# Fitting a nanobody to a tetratricopeptide repeat protein

A mostly helical surface that mixes greasy, polar and charged side chains poses a problem of balance. A binder must cover the nonpolar patches closely, yet any polar group it buries gives up water and needs a partner in return. Here the surface belongs to a tetratricopeptide repeat protein from Pseudomonadota, possibly one domain of it, and the binder is a nanobody. All structures and binding outcomes below are computed predictions, not measurements.

Target: DNADIYNSRCWLRATTGTDLKGALEDCNNSLKLKPDEANTLDSRGLVNTKLGLYDKAVADYSAALKLKETAGALYGRGLAKRLGGDKEGGDIDIARAVKIDANVGKDYSSYGL

Starting nanobody: EVQLVESGGGQVETGGSLRLSCQASGSLSSLKFVAWFRQRPGKEREFVATIFIKSSSITYGSSVKGRFTISRDNAKSTVYLQMNSLKPEDTAVYYCYAFYSRRNSWGQGTQVTVSS

This is the structural model for those sequences.
């Protein structure tokens, strides 16, 4: 399944910081094949955060959260909100994320955030 | 935390072969995927190959497709990169990378030098 391959490579590139432009293309290609995939939207949110495109990152994470509430997507949206200037909204998301999974912050540290 | 130790780097002539090993500190079954990256002199770290542990799905970077093969030995908790038809532009530090339980680990790297 090409969508799964694209999403996996997007995530690989996003978490390692190796070729964020290629990561964005991979996530976009995955979403063309499977538009409502929460995991891929989460991955694109991370790519957009690292690219400094915080409004787009918040939109991607929000779309992922409409499909499935996860600690990862909440924490990611929280970081993107804070970096984009909405520290209060970001802190609310982060607090919810940590309540779901106390280790989510460590996960994001391993991604370089 | 998973530790990764690369080995098998060295110097080889153009057209030669090397096999890199990446030994993980725990069972490969605890990992989602293992990948190889490389950093050529003066360049950013770039993707080489990955293997997804449960599905055995494999992806290669375009510059190495057809020349490099990624594989694994579950009993030894080891992932390999067989590098054939080596070229001087393959000279790099090669890094093993693993993703597991929403975290990742990098190895320390092993130098591969391909001489003319």
């Amino acid at each position: 399944d090409n969508a799964d391959i694209y999403n996996s490579r997007c995530w690989l590139r996003a978490t390692t910081g190796t070729d964020l432009k290629g990561a964005l293309e991979d996530c976009n290609n995955s979403l063309k094949l499977k538009p409502d995939e929460a995991n891929t939207l989460d991955s694109r949110g991370l790519v957009n955060t690292k690219l400094g495109l915080y409004d787009k990152a918040v939109a991607d994470y929000s779309a992922a959260l409409k499909l499935k509430e996860t600690a990862g997507a909440l924490y990611g949206r929280g970081l993107a909100k804070r970096l984009g200037g909405d520290k209060e909204g970001g802190d609310i998301d982060i607090a919810r994320a940590v309540k779901i999974d106390a280790n989510v912050g460590k996960d994001y540290s391993s991604y370089g955030l | 935390e998973v530790q990764l130790v690369e080995s098998g780097g060295g110097q080889v002539e153009t057209g030669g072969s090397l096999r890199l090993s990446c030994q993980a500190s725990g069972s490969l079954s605890s990992l989602k995927f293992v990948a190889w990256f490389r950093q050529r002199p003066g360049k950013e770290r770039e993707f080489v190959a990955t293997i997804f542990i449960k599905s055995s799905s494999i992806t290669y970077g375009s510059s190495v497709k057809g020349r490099f093969t990624i594989s694994r030995d579950n009993a030894k908790s080891t992932v390999y990169l067989q590098m054939n038809s080596l070229k001087p532009e393959d000279t790099a530090v090669y890094y093993c990378y693993a993703f597991y339980s929403r975290r990742n680990s990098w190895g320390q790297g092993t130098q591969v030098t391909v001489s003319s």

Residues are numbered sequentially along each chain, not by an antibody scheme. Every substitution is in the nanobody, and each mutant is made from, and compared with, the best design so far.

## Arg102Leu

Arg102, in CDR3, hydrogen-bonds through its backbone to the target's Tyr111. According to the structural model, Arg102Leu decreases predicted binding. The mutant has no reliable pose. Leucine could make the same backbone bond, so the arginine side chain probably contributes something more.

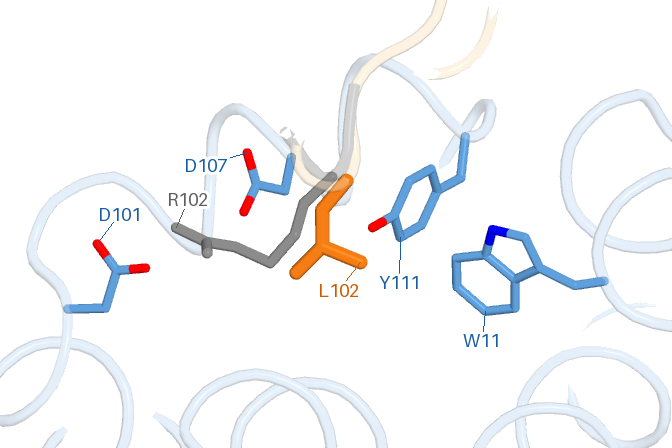
Arg102Leu laid onto the earlier pose near target Trp11, Asp107 and Tyr111, with the old side chain gray, the new one orange and target residues blue. Only one of the repeated predictions is pictured each time, with dashes for its possible hydrogen bonds; a bond that most other predictions lack is treated as absent in the text.

## Arg102Gln

Glutamine offers a polar, uncharged replacement for the same arginine beside the target's Tyr111. After Arg102Gln, the binder is predicted to bind more loosely. Its placement is again uncertain, suggesting that polarity alone cannot stand in for arginine.

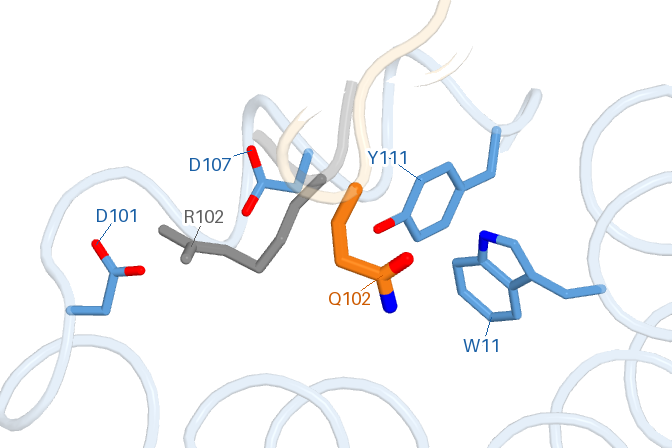
Arg102Gln laid onto the earlier pose near target Trp11, Asp107 and Tyr111.

## Phe99Tyr/Arg102Gln

This mutant pairs that glutamine with an added hydroxyl on Phe99, a CDR3 ring resting against the target's Trp11. Scoring places its predicted binding below the best design so far. No dependable pose emerges. Arg102Gln is unfavorable by itself, so the tyrosine's own effect is unknown.

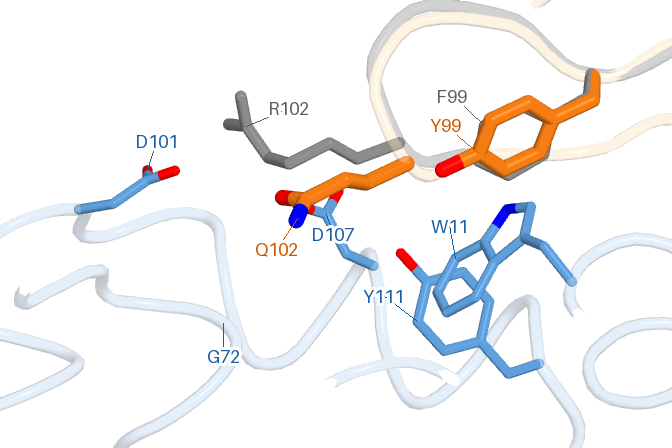
Phe99Tyr/Arg102Gln laid onto the earlier pose near target Trp11, Asp107 and Tyr111.

## Ser57Phe

Ser57, in CDR2, only grazes the target's Ile5. According to the model, Ser57Phe leaves predicted binding about the same. The ring does pack against Ile5, but this contact may be too peripheral to matter. Ser57 stays.

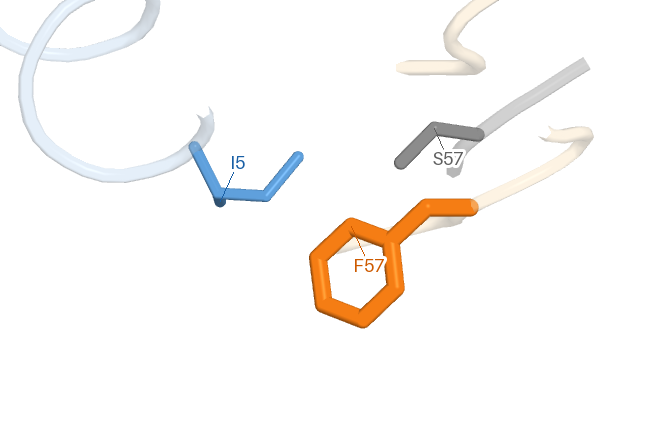
Ser57Phe beside target Ile5.

## Phe52Thr/Arg103Leu

Phe52 in CDR2 lies against the target's Ser8, while Arg103 in CDR3 forms a salt bridge with the target's Asp107. After Phe52Thr/Arg103Leu, the binder is expected to bind more weakly. The model cannot place it with confidence. Losing the ring, the charge or both could be responsible.

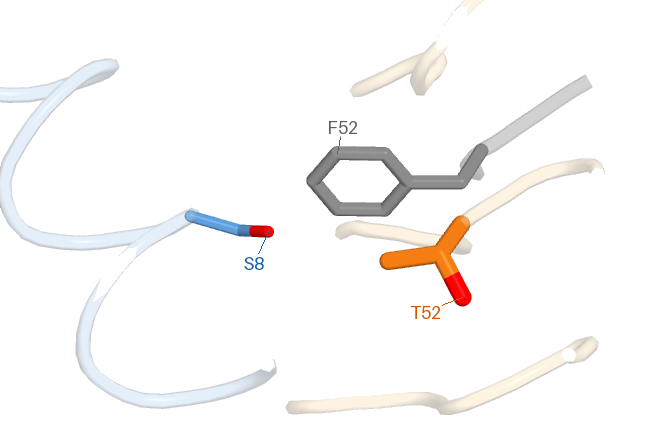
Phe52Thr, from the double mutant, beside target Ser8.

## Phe99Trp

Tryptophan enlarges the ring that meets the target's Trp11. Predicted binding for Phe99Trp falls below that of the best design so far. The pose is unresolved, and one plausible reading is that the space cannot take a double ring.

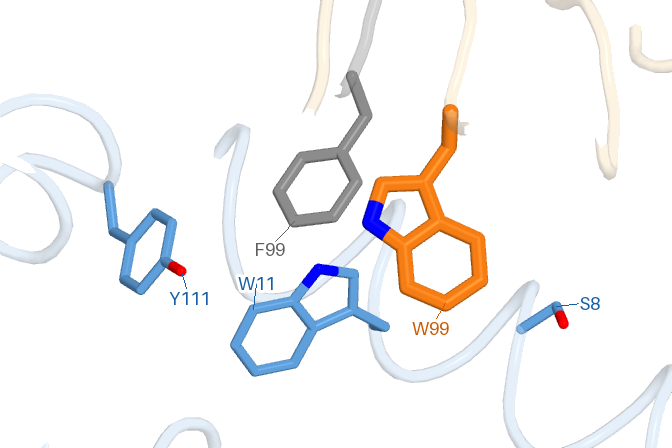
Phe99Trp near target Ser8, Trp11 and Tyr111.

## Phe33Leu/Ser55Ala

Phe33 in CDR1 packs against the target's Leu12, and Ser55 in CDR2 has no consistent target contact. According to the model, Phe33Leu/Ser55Ala increases predicted binding, and both substitutions are carried forward. Leu33 still meets Leu12, and Ala55 has no steady partner, so the contacts do not explain the gain. A smaller hydrophobe may fit more easily at 33, but neither change is tested alone.

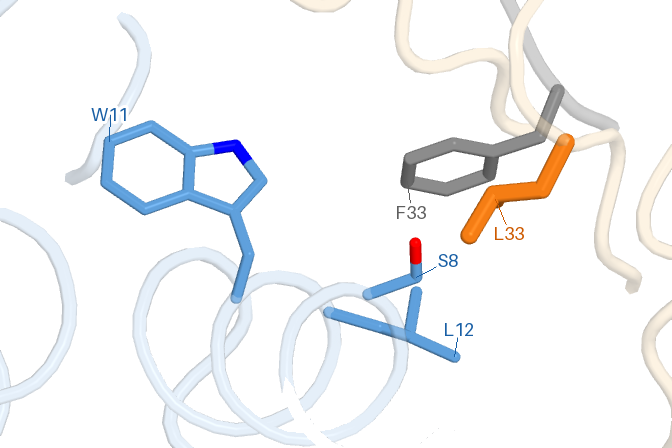
Phe33Leu, from the double mutant, near target Ser8, Trp11 and Leu12.

## Arg102Met

Methionine puts a long, flexible, neutral chain in place of the arginine whose backbone bonds to the target's Tyr111. After Arg102Met, the binder is predicted to bind far more loosely. No convincing pose remains, which suggests that length and flexibility are not enough.

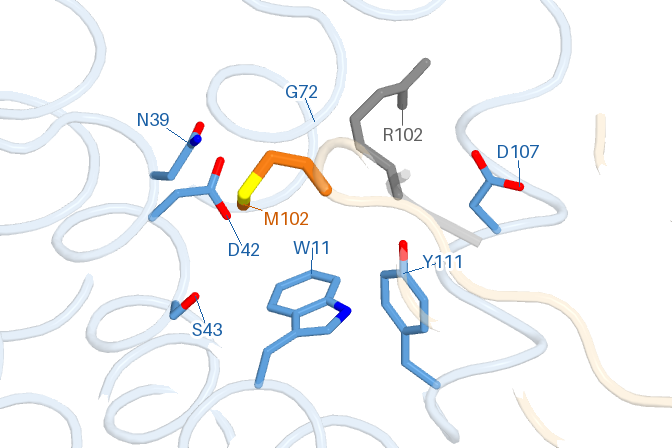
Arg102Met near target Trp11, Asn39, Asp42 and Tyr111.

## Arg102Lys

Lysine keeps the positive charge at this contact with the target's Tyr111. Scoring puts the predicted binding of Arg102Lys below the best design so far. The backbone bond survives. The binder's Ala35 also gains contact with target Leu12, and its Asn104 bonds to the backbone of target Ser110. Charge may help preserve the pose, while arginine's flat guanidinium group probably offers interactions that an amine cannot.

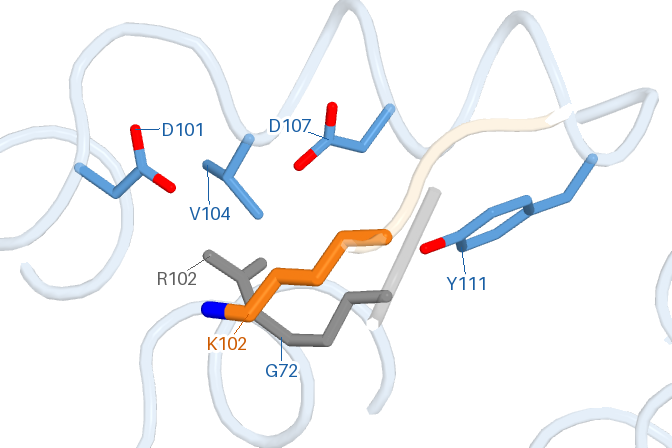
Arg102Lys near target Asp101, Asp107 and Tyr111.

## Lys32Ser/Arg102Phe

Lys32 in CDR1 hydrogen-bonds to the target's Ser8, and Arg102 to its Tyr111. According to the model, Lys32Ser/Arg102Phe greatly decreases predicted binding. The mutant cannot be placed reliably. The result fits the other replacements of Arg102, although the loss of Lys32 may contribute.

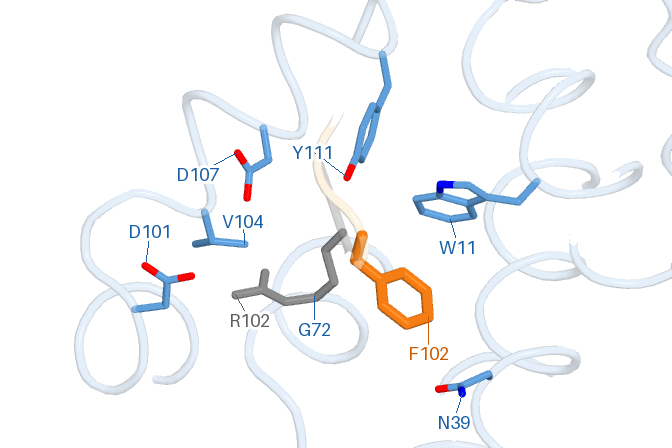
Arg102Phe, from the double mutant, near target Trp11, Asn39 and Tyr111.

## Tyr97Phe

Tyr97, at the base of CDR3, packs against the target's Leu12 and Thr16 and hydrogen-bonds to its Thr15. After Tyr97Phe, the binder is expected to bind much more tightly, and this becomes the best design so far.

The ring keeps its packing and loses the hydrogen bond. Elsewhere, the binder's Leu33 and Phe99 reach target Ser8 and its Phe52 reaches target Ile5, while its Thr50 leaves target Leu12. The hydroxyl may have cost more to bury than its bond repaid, or kept the surfaces from settling together.

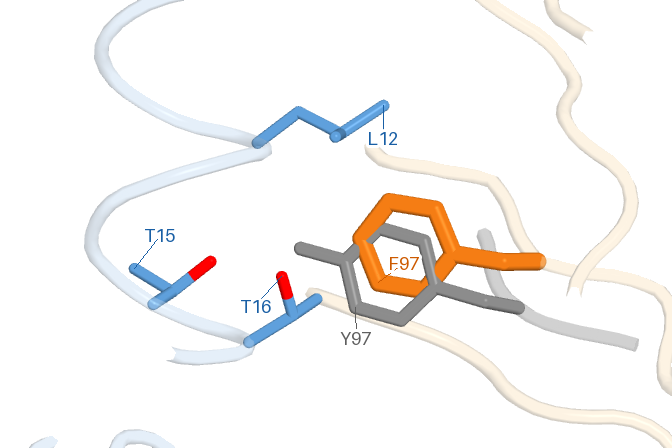
Tyr97Phe against target Leu12, Thr15 and Thr16.

## Leu33His

Leu33 now touches the target's Ser8 and Leu12. Scoring places Leu33His far below the best design so far in predicted binding, and its pose is uncertain. Phenylalanine and leucine both pack here, so histidine's polarity is a likelier problem than its ring.

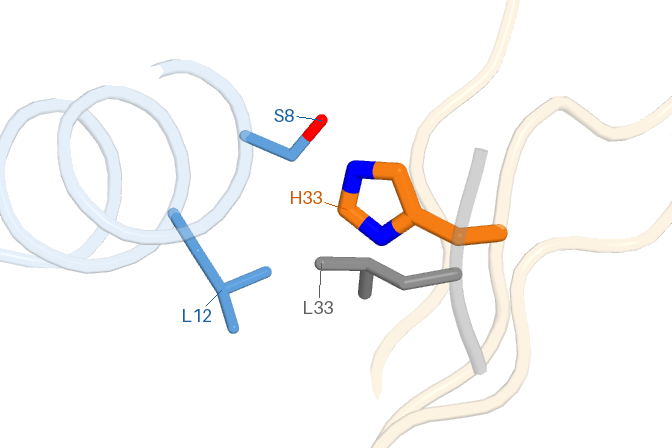
Leu33His near target Ser8 and Leu12.

## Thr59Ser/Phe99Asn

Thr59 in CDR2 brushes the target's Arg9, while Phe99 covers its Ser8 and Trp11. According to the model, Thr59Ser/Phe99Asn sharply decreases predicted binding. Ser59 still brushes Arg9, but Asn99 scarcely reaches Trp11, and the binder's Asn104 loses a hydrogen bond to that tryptophan. Lost aromatic packing is the likelier cause, though the two changes are not separated.

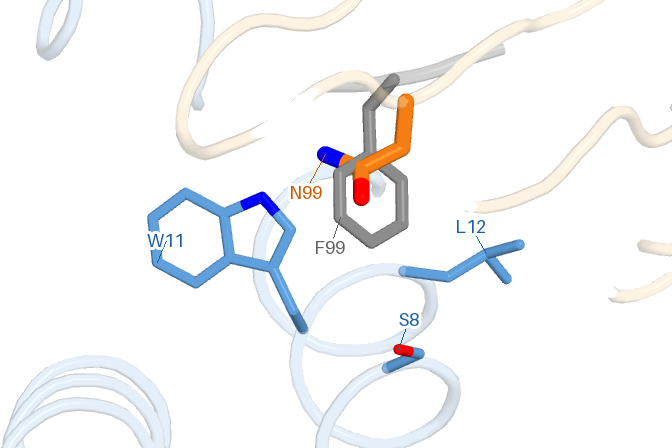
Phe99Asn, from the double mutant, near target Ser8, Trp11 and Leu12.

## Phe97Tyr/Ser101Asn

This mutant restores the hydroxyl to Phe97, which lies on the target's Leu12 and Thr16, and changes Ser101, a CDR3 residue with no steady contact. After Phe97Tyr/Ser101Asn, the binder is predicted to bind far more loosely.

The bond to target Thr15 returns, and Asn101 finds no lasting partner. The binder's Leu33 loses target Ser8 and Leu12, and its Phe52 loses target Arg9. This agrees with the Tyr97Phe result, suggesting that one hydrogen bond can come at the expense of wider packing, though Asn101 may also play a part.

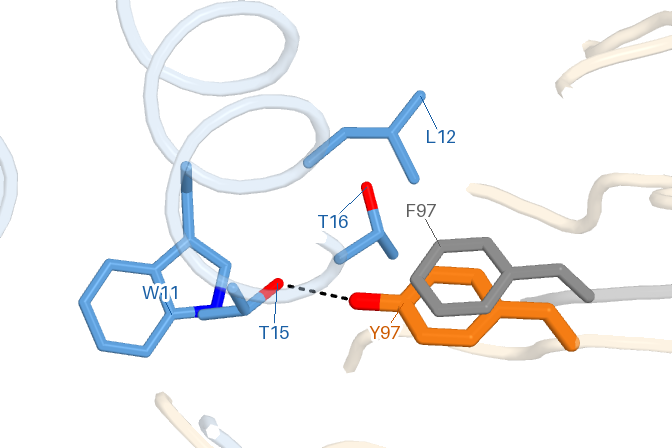
Phe97Tyr, from the double mutant, against target Leu12, Thr15 and Thr16.

## Ile58Thr/Asn104Ile

Ile58 in CDR2 makes no consistent target contact, while Asn104 in CDR3 hydrogen-bonds to the target's Trp11 and Thr15. Scoring places the predicted binding of Ile58Thr/Asn104Ile far above the best design so far, and both substitutions are kept.

Thr58 also lacks a steady contact, but Ile104 packs against target Thr15, Ser110 and Tyr111. The binder's Phe99 gains target Leu12, and the backbone of its Arg102 now bonds to target Trp11. A branched hydrophobe may fill this spot better than an amide and help seat the loop, although a contribution from Thr58 cannot be excluded.

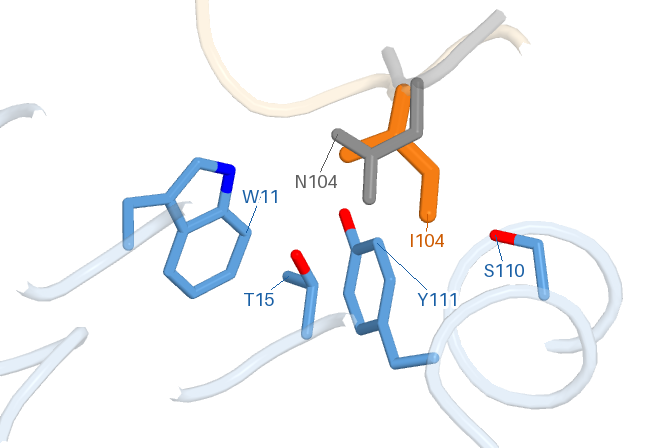
Asn104Ile, from the double mutant, among target Trp11, Thr15, Ser110 and Tyr111.

## Val34Ile/Arg102Gln

Val34 in CDR1 has no steady target contact. Arg102 by now has many partners on the target: its backbone bonds to Trp11 and Tyr111, and it packs against Trp11 and Asn39. It also hydrogen-bonds to Ser43 and the Asn39 backbone, and forms a salt bridge with Asp42.

According to the model, Val34Ile/Arg102Gln greatly decreases predicted binding. No trustworthy pose is found. The shorter, neutral glutamine probably cannot sustain this network, while the effect of Ile34 remains unknown.

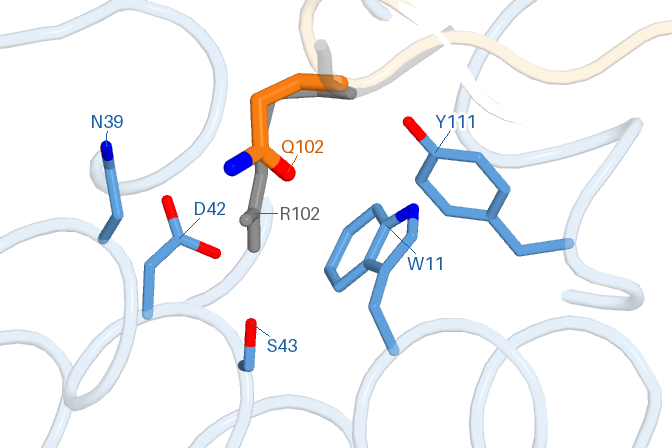
Arg102Gln, from the double mutant, near target Trp11, Asn39, Asp42, Ser43 and Tyr111.

## The resulting design

The best design overall carries Phe33Leu/Ser55Ala/Ile58Thr/Tyr97Phe/Asn104Ile. It is predicted to bind far better than the starting nanobody, and its interface is modelled with confidence.

Final nanobody: EVQLVESGGGQVETGGSLRLSCQASGSLSSLKLVAWFRQRPGKEREFVATIFIKASSTTYGSSVKGRFTISRDNAKSTVYLQMNSLKPEDTAVYYCFAFYSRRISWGQGTQVTVSS

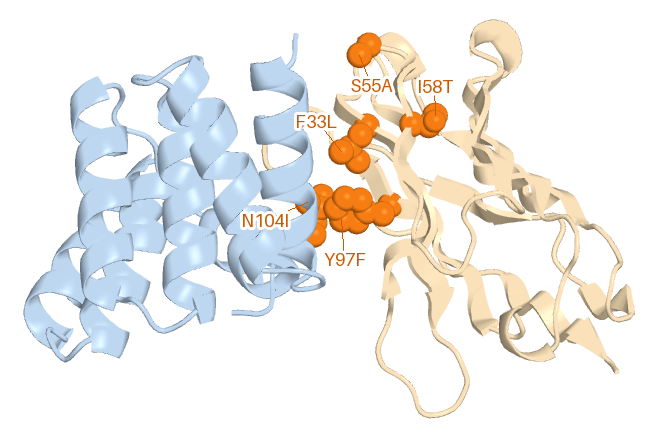
The final complex, with the target pale blue, the binder pale orange and side chains that differ from the start as orange spheres.

## What this target wants from a binder

The predictions favor close nonpolar packing along the target helix bearing Ser8, Trp11, Leu12 and Thr16. On the binder, that means leucine at 33 and phenylalanine at 97 and 99, supported by framework Phe37 and Trp106. The binder's Phe52 and Ala55 cover target Ile5, and its Ile104 fills in against target Thr15, Ser110 and Tyr111. Leu33, Ala55 and Ile104 each arrive in a pair of substitutions, so their individual worth is less certain than that of Phe97.

Around this patch, the predictions favor positive charges facing the target's aspartates. Arginine at binder position 102, paired with target Asp42, has the strongest support, since even lysine falls short. The binder's Arg103 and Lys32 pair with target Asp107 and Asp4, though neither is changed alone.

The changes to avoid, by these predictions, are replacing Arg102, adding a hydroxyl at 97, placing histidine at 33, and enlarging or probably shrinking the ring at 99. Extra bulk at 57 brings no predicted benefit.